Biochemist: The target is a porin family protein from Paracoccaceae: MKKALLAGAFVLAAGAAHAGDWTGGYVGAGLGYGVVDVSNNVPGGEDYMFGLHGGYRYDFGDWVVGGELEYDWSDIDVANNTVTLDNVSRLKLNLGYDFGPGMSYLIVGAAEAYTSGLGDDSGYLYGIGAAYQVTEQWIVSGEVLQHDFDDFNASGLDVEATTVNFRASFRF

The starting design is a 72-residue minibinder: EEEEEEEEEEREELNRKIFFTWVYLVILLAGILITRRRLKRTGDPEYAELLRELEEEFEEYMEIFMRLLAQR

Backbone model:
């Protein structure tokens, strides 16, 4: 049941604002760039994206695990402007390594793509990222993500997307 | 006591090198993936040359990253 994962996203971390180097909740916004390919020689597209995100990390000293929800807005036209990628929601799981103020991490997860013209469908995502604690409360991060949507909405078309996002987060 | 401070400073410097090498690898991977898609779309040999250059640079810095990790 997907609702159990969403409930976990609201877990309040006792002492999280100060307890560990990366432990705690965070919310933020970012700017990205998405590049979309479609199978069967259907034309893809690329454009900028804007997004909001929130998540939680727990730092075991060296290793950091985390979960994150992210929602992007875009206007990426594909298939000769007959389909537009309007939004993407992402559920991410992160595994990272704590280098002090910096953290290197791997990402896996699921995505829901919301389109005009072809409807909505789910896929999976994976990638890598880096985050840096600029202050005790502000984090910047960059991520590169690959998204795969097989047989989008029973169309017979596969959709792949690469996104690059630069983000700022406030930790609480 | 003085030896402990030098050891900690060396460990912190190593960690900074590892992290910023990783940051560069993330940037290179982003470039590789975007360039690969643009090459597929256009067939432009300029993208093929750029892709080759990015992949070579990624391999070089991945090797540097792995060596730095081995020193921890």
């Amino acid at each position: 049941m997907k609702k159990a994962l969403l409930a976990g996203a609201f877990v309040l971390a006792a002492g999280a604002a100060h307890a560990g180097d990366w432990t705690g909740g965070y919310v933020g916004a970012g700017l990205g760039y998405g590049v979309v390919d479609v199978s069967n020689n259907v034309p893809g597209g690329e454009d900028y994206m804007f997004g909001l995100h929130g998540g939680y990390r727990y730092d075991f000293g060296d290793w950091v695990v985390g979960g994150e929800l992210e929602y992007d807005w875009s206007d990426i036209d594909v298939a000769n402007n007959t389909v537009t990628l309007d939004n993407v929601s992402r559920l991410k799981l992160n595994l990272g390594y704590d280098f002090g103020p910096g953290m290197s991490y791997l990402i896996v997860g699921a995505a829901e793509a919301y389109t005009s013209g072809l409807g909505d469908d789910s896929g999976y995502l994976y990638g890598i990222g880096a985050a840096y604690q600029v202050t005790e409360q502000w984090i910047v991060s960059g991520e590169v993500l690959q998204h795969d949507f097989d047989d989008f909405n029973a169309s017979g078309l596969d959709v792949e997307a690469t996104t690059v996002n630069f983000r700022a987060s406030f930790r609480f | 006591e003085e030896e402990e401070e030098e050891e900690e400073e060396e460990r912190e410097e190593l960690n900074r090198k590892i992290f910023f090498t990783w940051v560069y690898l993330v940037i290179l991977l982003a470039g590789i993936l975007i360039t690969r898609r643009r090459l597929k779309r256009t067939g432009d040999p300029e993208y093929a040359e750029l892709l080759r250059e990015l992949e070579e640079e990624f391999e070089e810095y991945m090797e540097i990253f792995m060596r730095l990790l081995a020193q921890r």

Where do they meet?

Structural biologist: The binder's first helix lies across the target's strands. Binder F19 and W22 cover a largely hydrophobic patch around target F99, I128 and A130, while binder R37, R38 and R41 reach the acidic target residues D37, E46 and E160. Every structure and outcome here is computed, with no assay behind it.

Biochemist: What does F19W+A30L do in the first round?

Structural biologist: It is expected to be a much weaker binder, with no reliable placement on the target. Binder F19 sits among target F99, G102, M103, A130, A131 and Y132, and binder A30 against target V144 and V164. Either larger side chain may crowd its site.

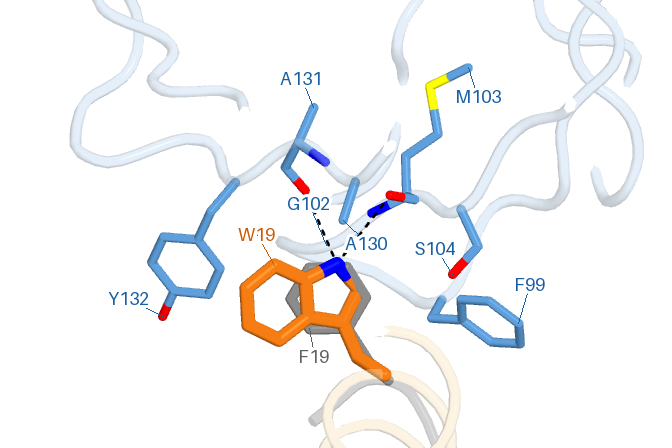
F19W by target F99, M103 and Y132, with the old side chain gray, the new orange and target residues blue. Dashes in these pictures mark polar contacts in a single prediction; only those that persist from model to model count as bonds in the text.

Biochemist: And I18M+L29W+I34M?

Structural biologist: Expect a weaker binder. The three positions keep their target partners: F99, the I128 and V144 pair, and V35, respectively. Binder A30 loses target V164, while the binder's C-terminal region gains contacts around target Y97 and F99. These shifts single out no cause.

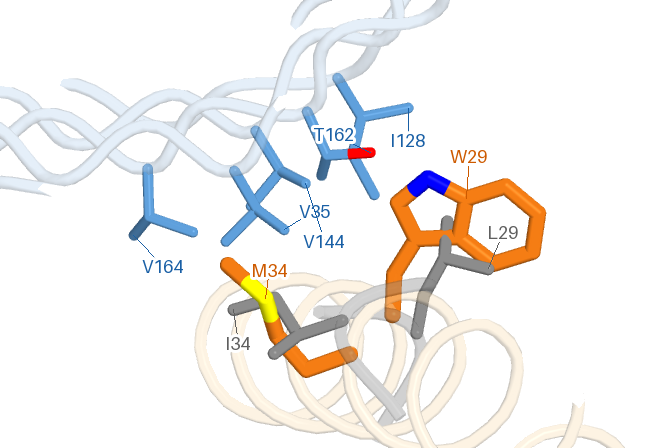
L29W+I34M with target V35, I128 and V144.

Biochemist: What about F19Y+A30N?

Structural biologist: A much weaker binder is expected, and its position is uncertain. Asparagine may fit poorly against target V144 and V164, whose side chains cannot satisfy its amide, but the two mutations are not separated here.

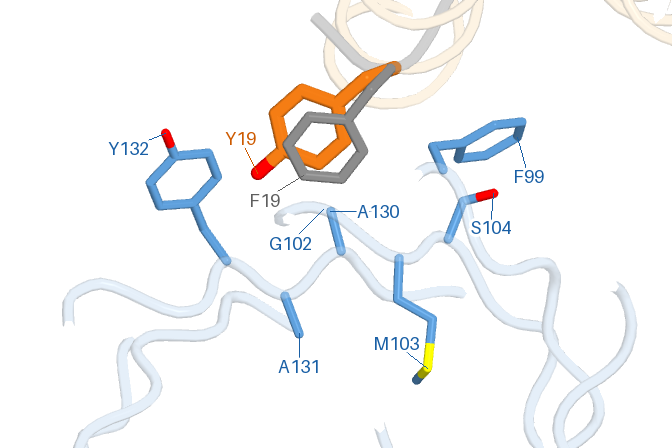
F19Y among target F99, M103, A131 and Y132.

Biochemist: How does R72V fare, at the binder's C-terminus?

Structural biologist: It is expected to be a much weaker binder, without a dependable pose. Arginine lies against target Y97 and hydrogen-bonds to it. Valine probably lacks the necessary reach and polar group.

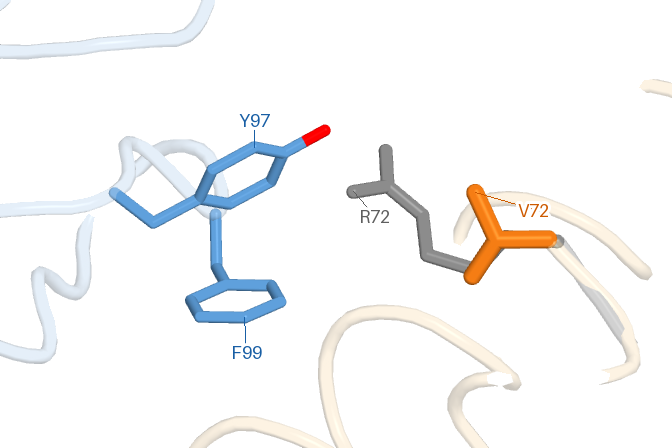
R72V superimposed beside target Y97 and F99.

Biochemist: What happens with V26A?

Structural biologist: This is expected to be a much stronger binder and becomes the current lead. Valine touches target I128 and G129; alanine keeps only I128, and binder R37 picks up target A161. A smaller side chain may let the helix settle better, though the contacts hardly explain so large a gain.

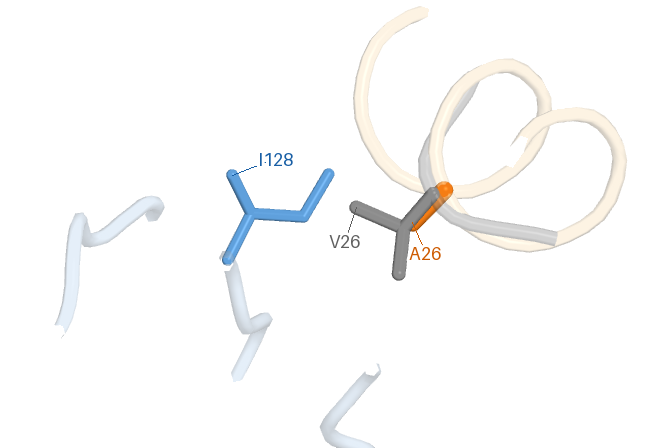
V26A superimposed next to target I128.

Biochemist: On that background, what of W22F+Y24W+R72M?

Structural biologist: The expectation is a much weaker binder, with no convincing placement. Binder W22 rests on target S104, L106 and I128 and hydrogen-bonds to the G129 backbone, a bond phenylalanine cannot make. Methionine removes the group that bonds to target Y97, while binder Y24 has no consistent partner. Either lost bond could matter.

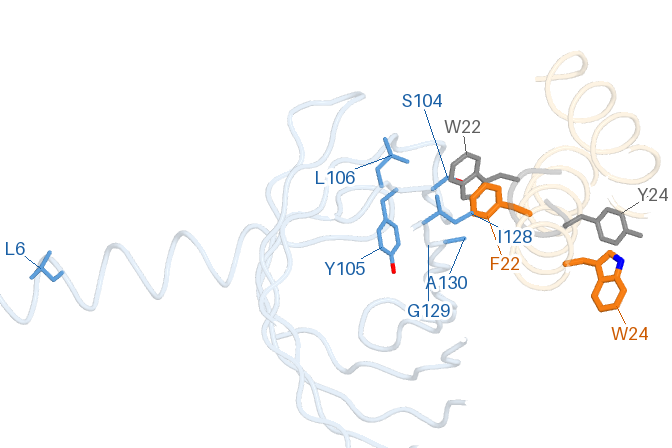
W22F+Y24W with target S104, L106, I128 and G129.

Biochemist: And F20N?

Structural biologist: It too is expected to be a much weaker binder, and its pose is unresolved. In the current lead, binder F20 touches target F10. A small amide is probably a poor substitute in that aromatic contact.

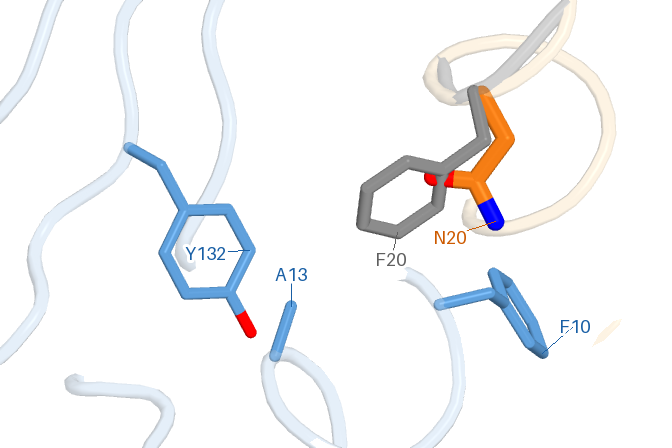
F20N superimposed near target F10, A13 and Y132.

Biochemist: What does F19M give?

Structural biologist: A design expected to be a much weaker binder, which cannot be placed reliably. The ring spans target F99, G102, M103, A130 and Y132. Methionine is also hydrophobic, so the patch seems to favor a flat, rigid shape.

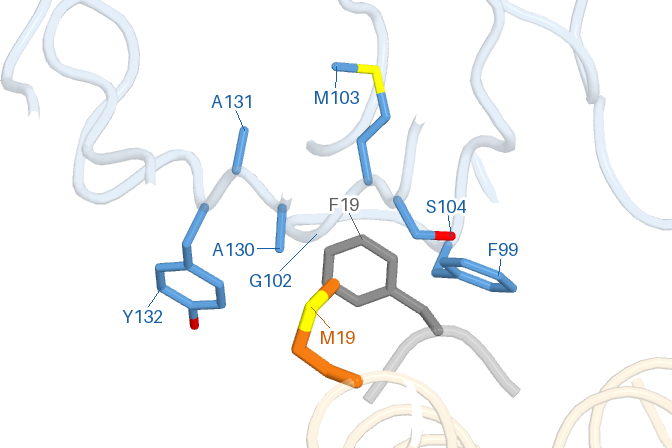
F19M against target F99, G102, M103 and Y132.

Biochemist: How about F20I?

Structural biologist: Expect a much weaker binder. Isoleucine loses target F10 without finding a steady replacement, and binder F19 loses target Y132. Along with F20N, this suggests that the ring at position 20 helps seat this stretch of helix.

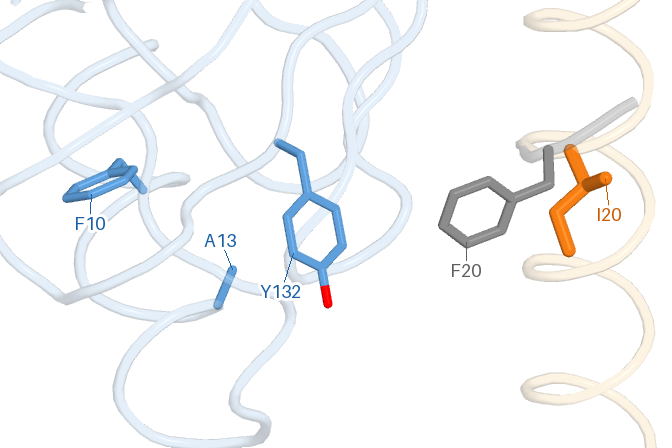
F20I near target F10, A13 and Y132.

Biochemist: What comes of F19Y+R37Y?

Structural biologist: The pair is expected to make a stronger binder and joins V26A in the current lead. Binder Y19 keeps the ring's contacts and adds a hydrogen bond to the backbone of target A131. Position 37 gives up salt bridges to target D37 and E160 and hydrogen bonds to Q146 and T162. Its tyrosine instead lies against target V35, D37 and E46 and bonds to the G45 backbone, while binder K40 takes over pairing with target D37.

Neither mutation can claim the gain alone, but tyrosine's fit at 19 points toward A30N as the earlier problem.

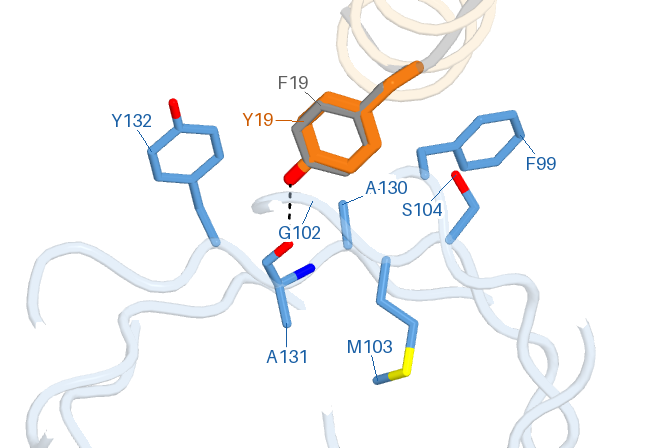
F19Y with target F99, M103, A130, A131 and Y132.

Biochemist: Where does A26F+K40N leave things?

Structural biologist: It is expected to be a much weaker binder, lacking a trustworthy pose. Phenylalanine may be too bulky beside target I128, and asparagine cannot keep the salt bridge to target D37. Either could be responsible.

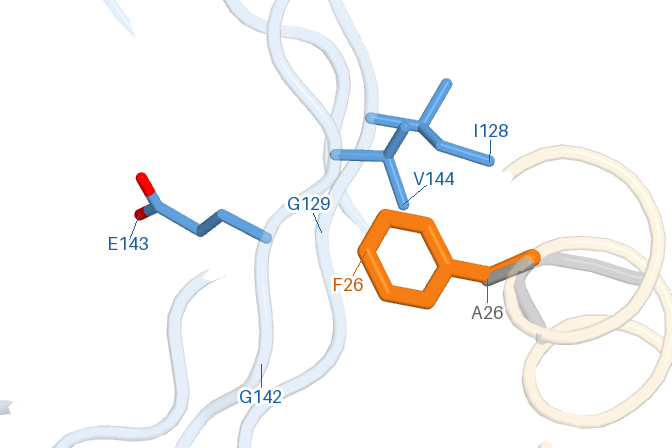
A26F superimposed by target I128, G129 and V144.

Biochemist: And Y37H?

Structural biologist: Binding is expected to be about the same, so the current lead keeps tyrosine. Histidine trades the bond to target G45 for hydrogen bonds to target D37 and E46. Binder R41 gains packing against target G44, and binder K40 loses its packing against target D37. These exchanges may cancel out.

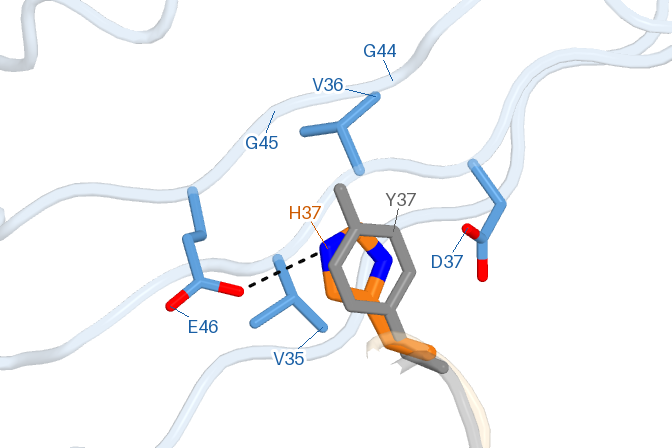
Y37H among target V35, D37, G45 and E46.

Biochemist: What is the effect of K40L?

Structural biologist: A much weaker binder is expected, with no settled placement. Leucine removes the charge that pairs with target D37, suggesting that this salt bridge matters in the current lead.

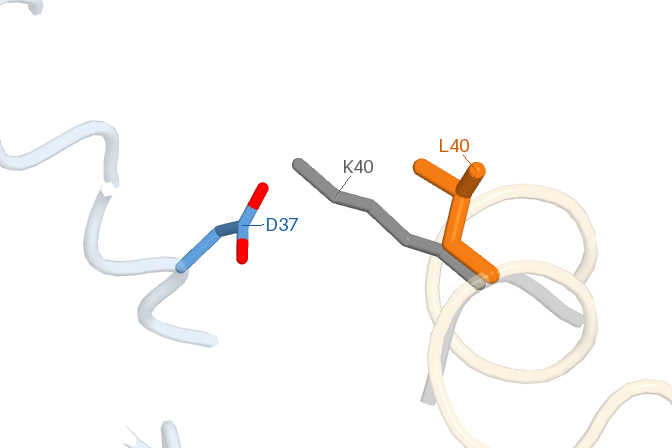
K40L superimposed beside target D37.

Biochemist: What about R38E?

Structural biologist: That is expected to be a much weaker binder, again without a reliable pose. Binder R38 forms a salt bridge with target E46, and glutamate would probably turn that attraction into repulsion.

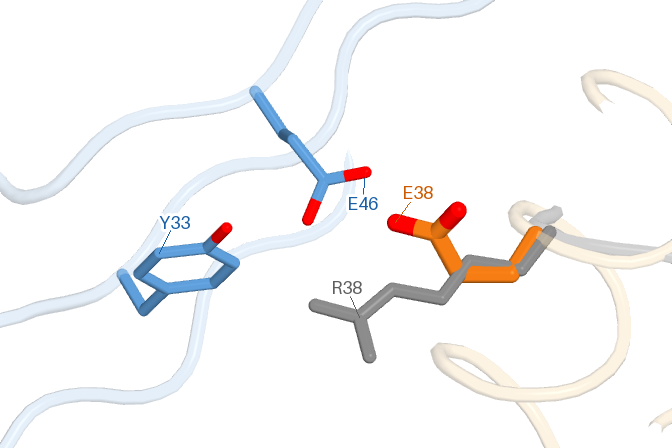
R38E superimposed near target Y33 and E46.

Biochemist: How does the round with Y19I+W22A+R41L go?

Structural biologist: Expect a much weaker binder whose position is unclear. The original side chains hydrogen-bond to the target backbone at A131, G129 and G44, respectively. None of the replacements can do so, and both aromatic surfaces disappear, but the individual costs are unknown.

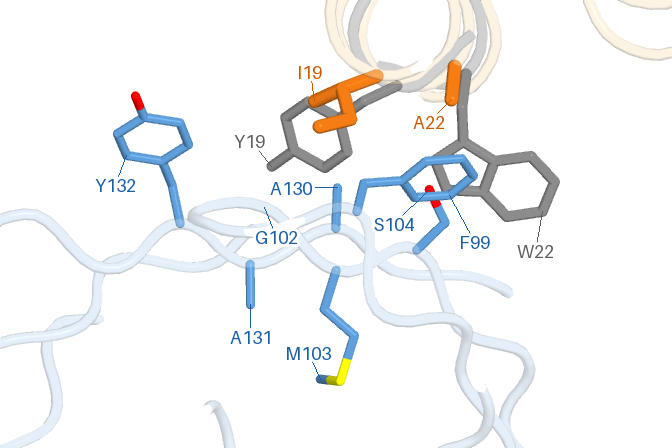
Y19I+W22A superimposed by target F99, S104, A131 and Y132.

Biochemist: And A26V+L33Q+Y37H?

Structural biologist: Together they are expected to make a stronger binder, which becomes the current lead. Binder V26 still touches target I128, and binder Q33 keeps leucine's contact with target T162. Binder H37 lies against target V35, G45 and E46 and hydrogen-bonds to D37 and E46. Binder A30 and K40 lose packing against target V144 and D37, respectively.

Glutamine may suit the polar threonine, but no variant isolates it. Histidine alone makes little difference, and alanine beats valine in the starting background, so these effects may depend on context.

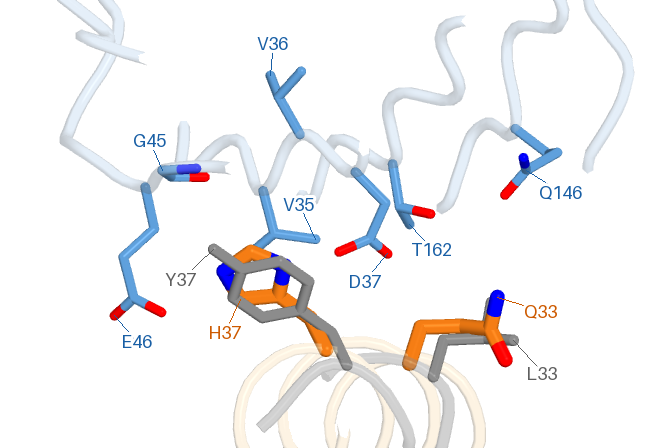
L33Q+Y37H with target V35, D37, E46 and T162.

Biochemist: What does Y19F+W22F do?

Structural biologist: It is expected to be a much weaker binder. Position 19 keeps its packing, position 22 swaps target L106 for A130, and binder F20 gains target Y132. However, the hydrogen bonds to the target backbone at A131 and G129 both vanish, which suggests that packing alone does not replace them.

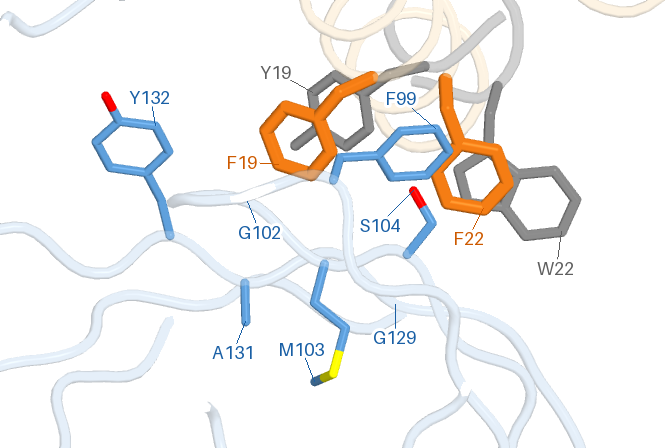
Y19F+W22F with target F99, S104, G129 and A131.

Biochemist: And Y19P?

Structural biologist: A much weaker binder is expected, with no credible placement. Proline removes the ring and its bond to target A131, and probably distorts the helix too.

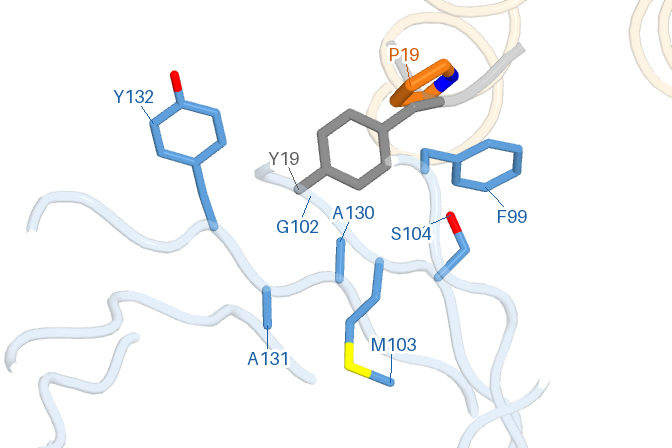
Y19P by target F99, M103, A131 and Y132.

Biochemist: Which design is best overall?

Structural biologist: The one carrying F19Y+L33Q+R37H, with position 26 back at valine. It is expected to be a much stronger binder than the start, and its predicted interface is confident.

Its sequence is: EEEEEEEEEEREELNRKIYFTWVYLVILLAGIQITRHRLKRTGDPEYAELLRELEEEFEEYMEIFMRLLAQR

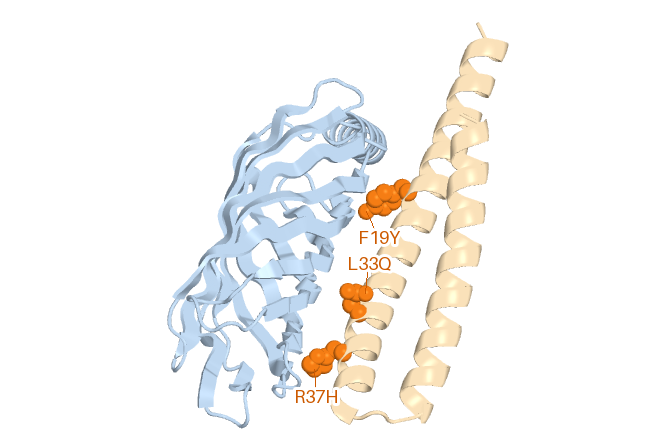
The whole complex, with the target pale blue, the binder pale orange and the side chains of F19Y+L33Q+R37H as orange spheres.

Biochemist: So what does this target want from a binder?

Structural biologist: The predictions favor a helix whose aromatic side chains both cover the strands and hydrogen-bond to their backbone: binder Y19 at target A131 and binder W22 at target G129, supported by binder F20. Along the middle of the helix, they favor alanine or valine at 26 and alanine at 30, and accept glutamine at 33. Near target D37 and E46, they favor histidine or tyrosine at binder 37 and positive charges at 38 and 40. Binder R72 is best kept for target Y97.

They disfavor removing the rings at binder 19 or 20, stripping the hydrogen-bonding groups from 19 and 22 together, and losing those positive charges. Bulk at 26 or 30 and polarity at 30 also look unfavorable, though that evidence comes only from combined mutations.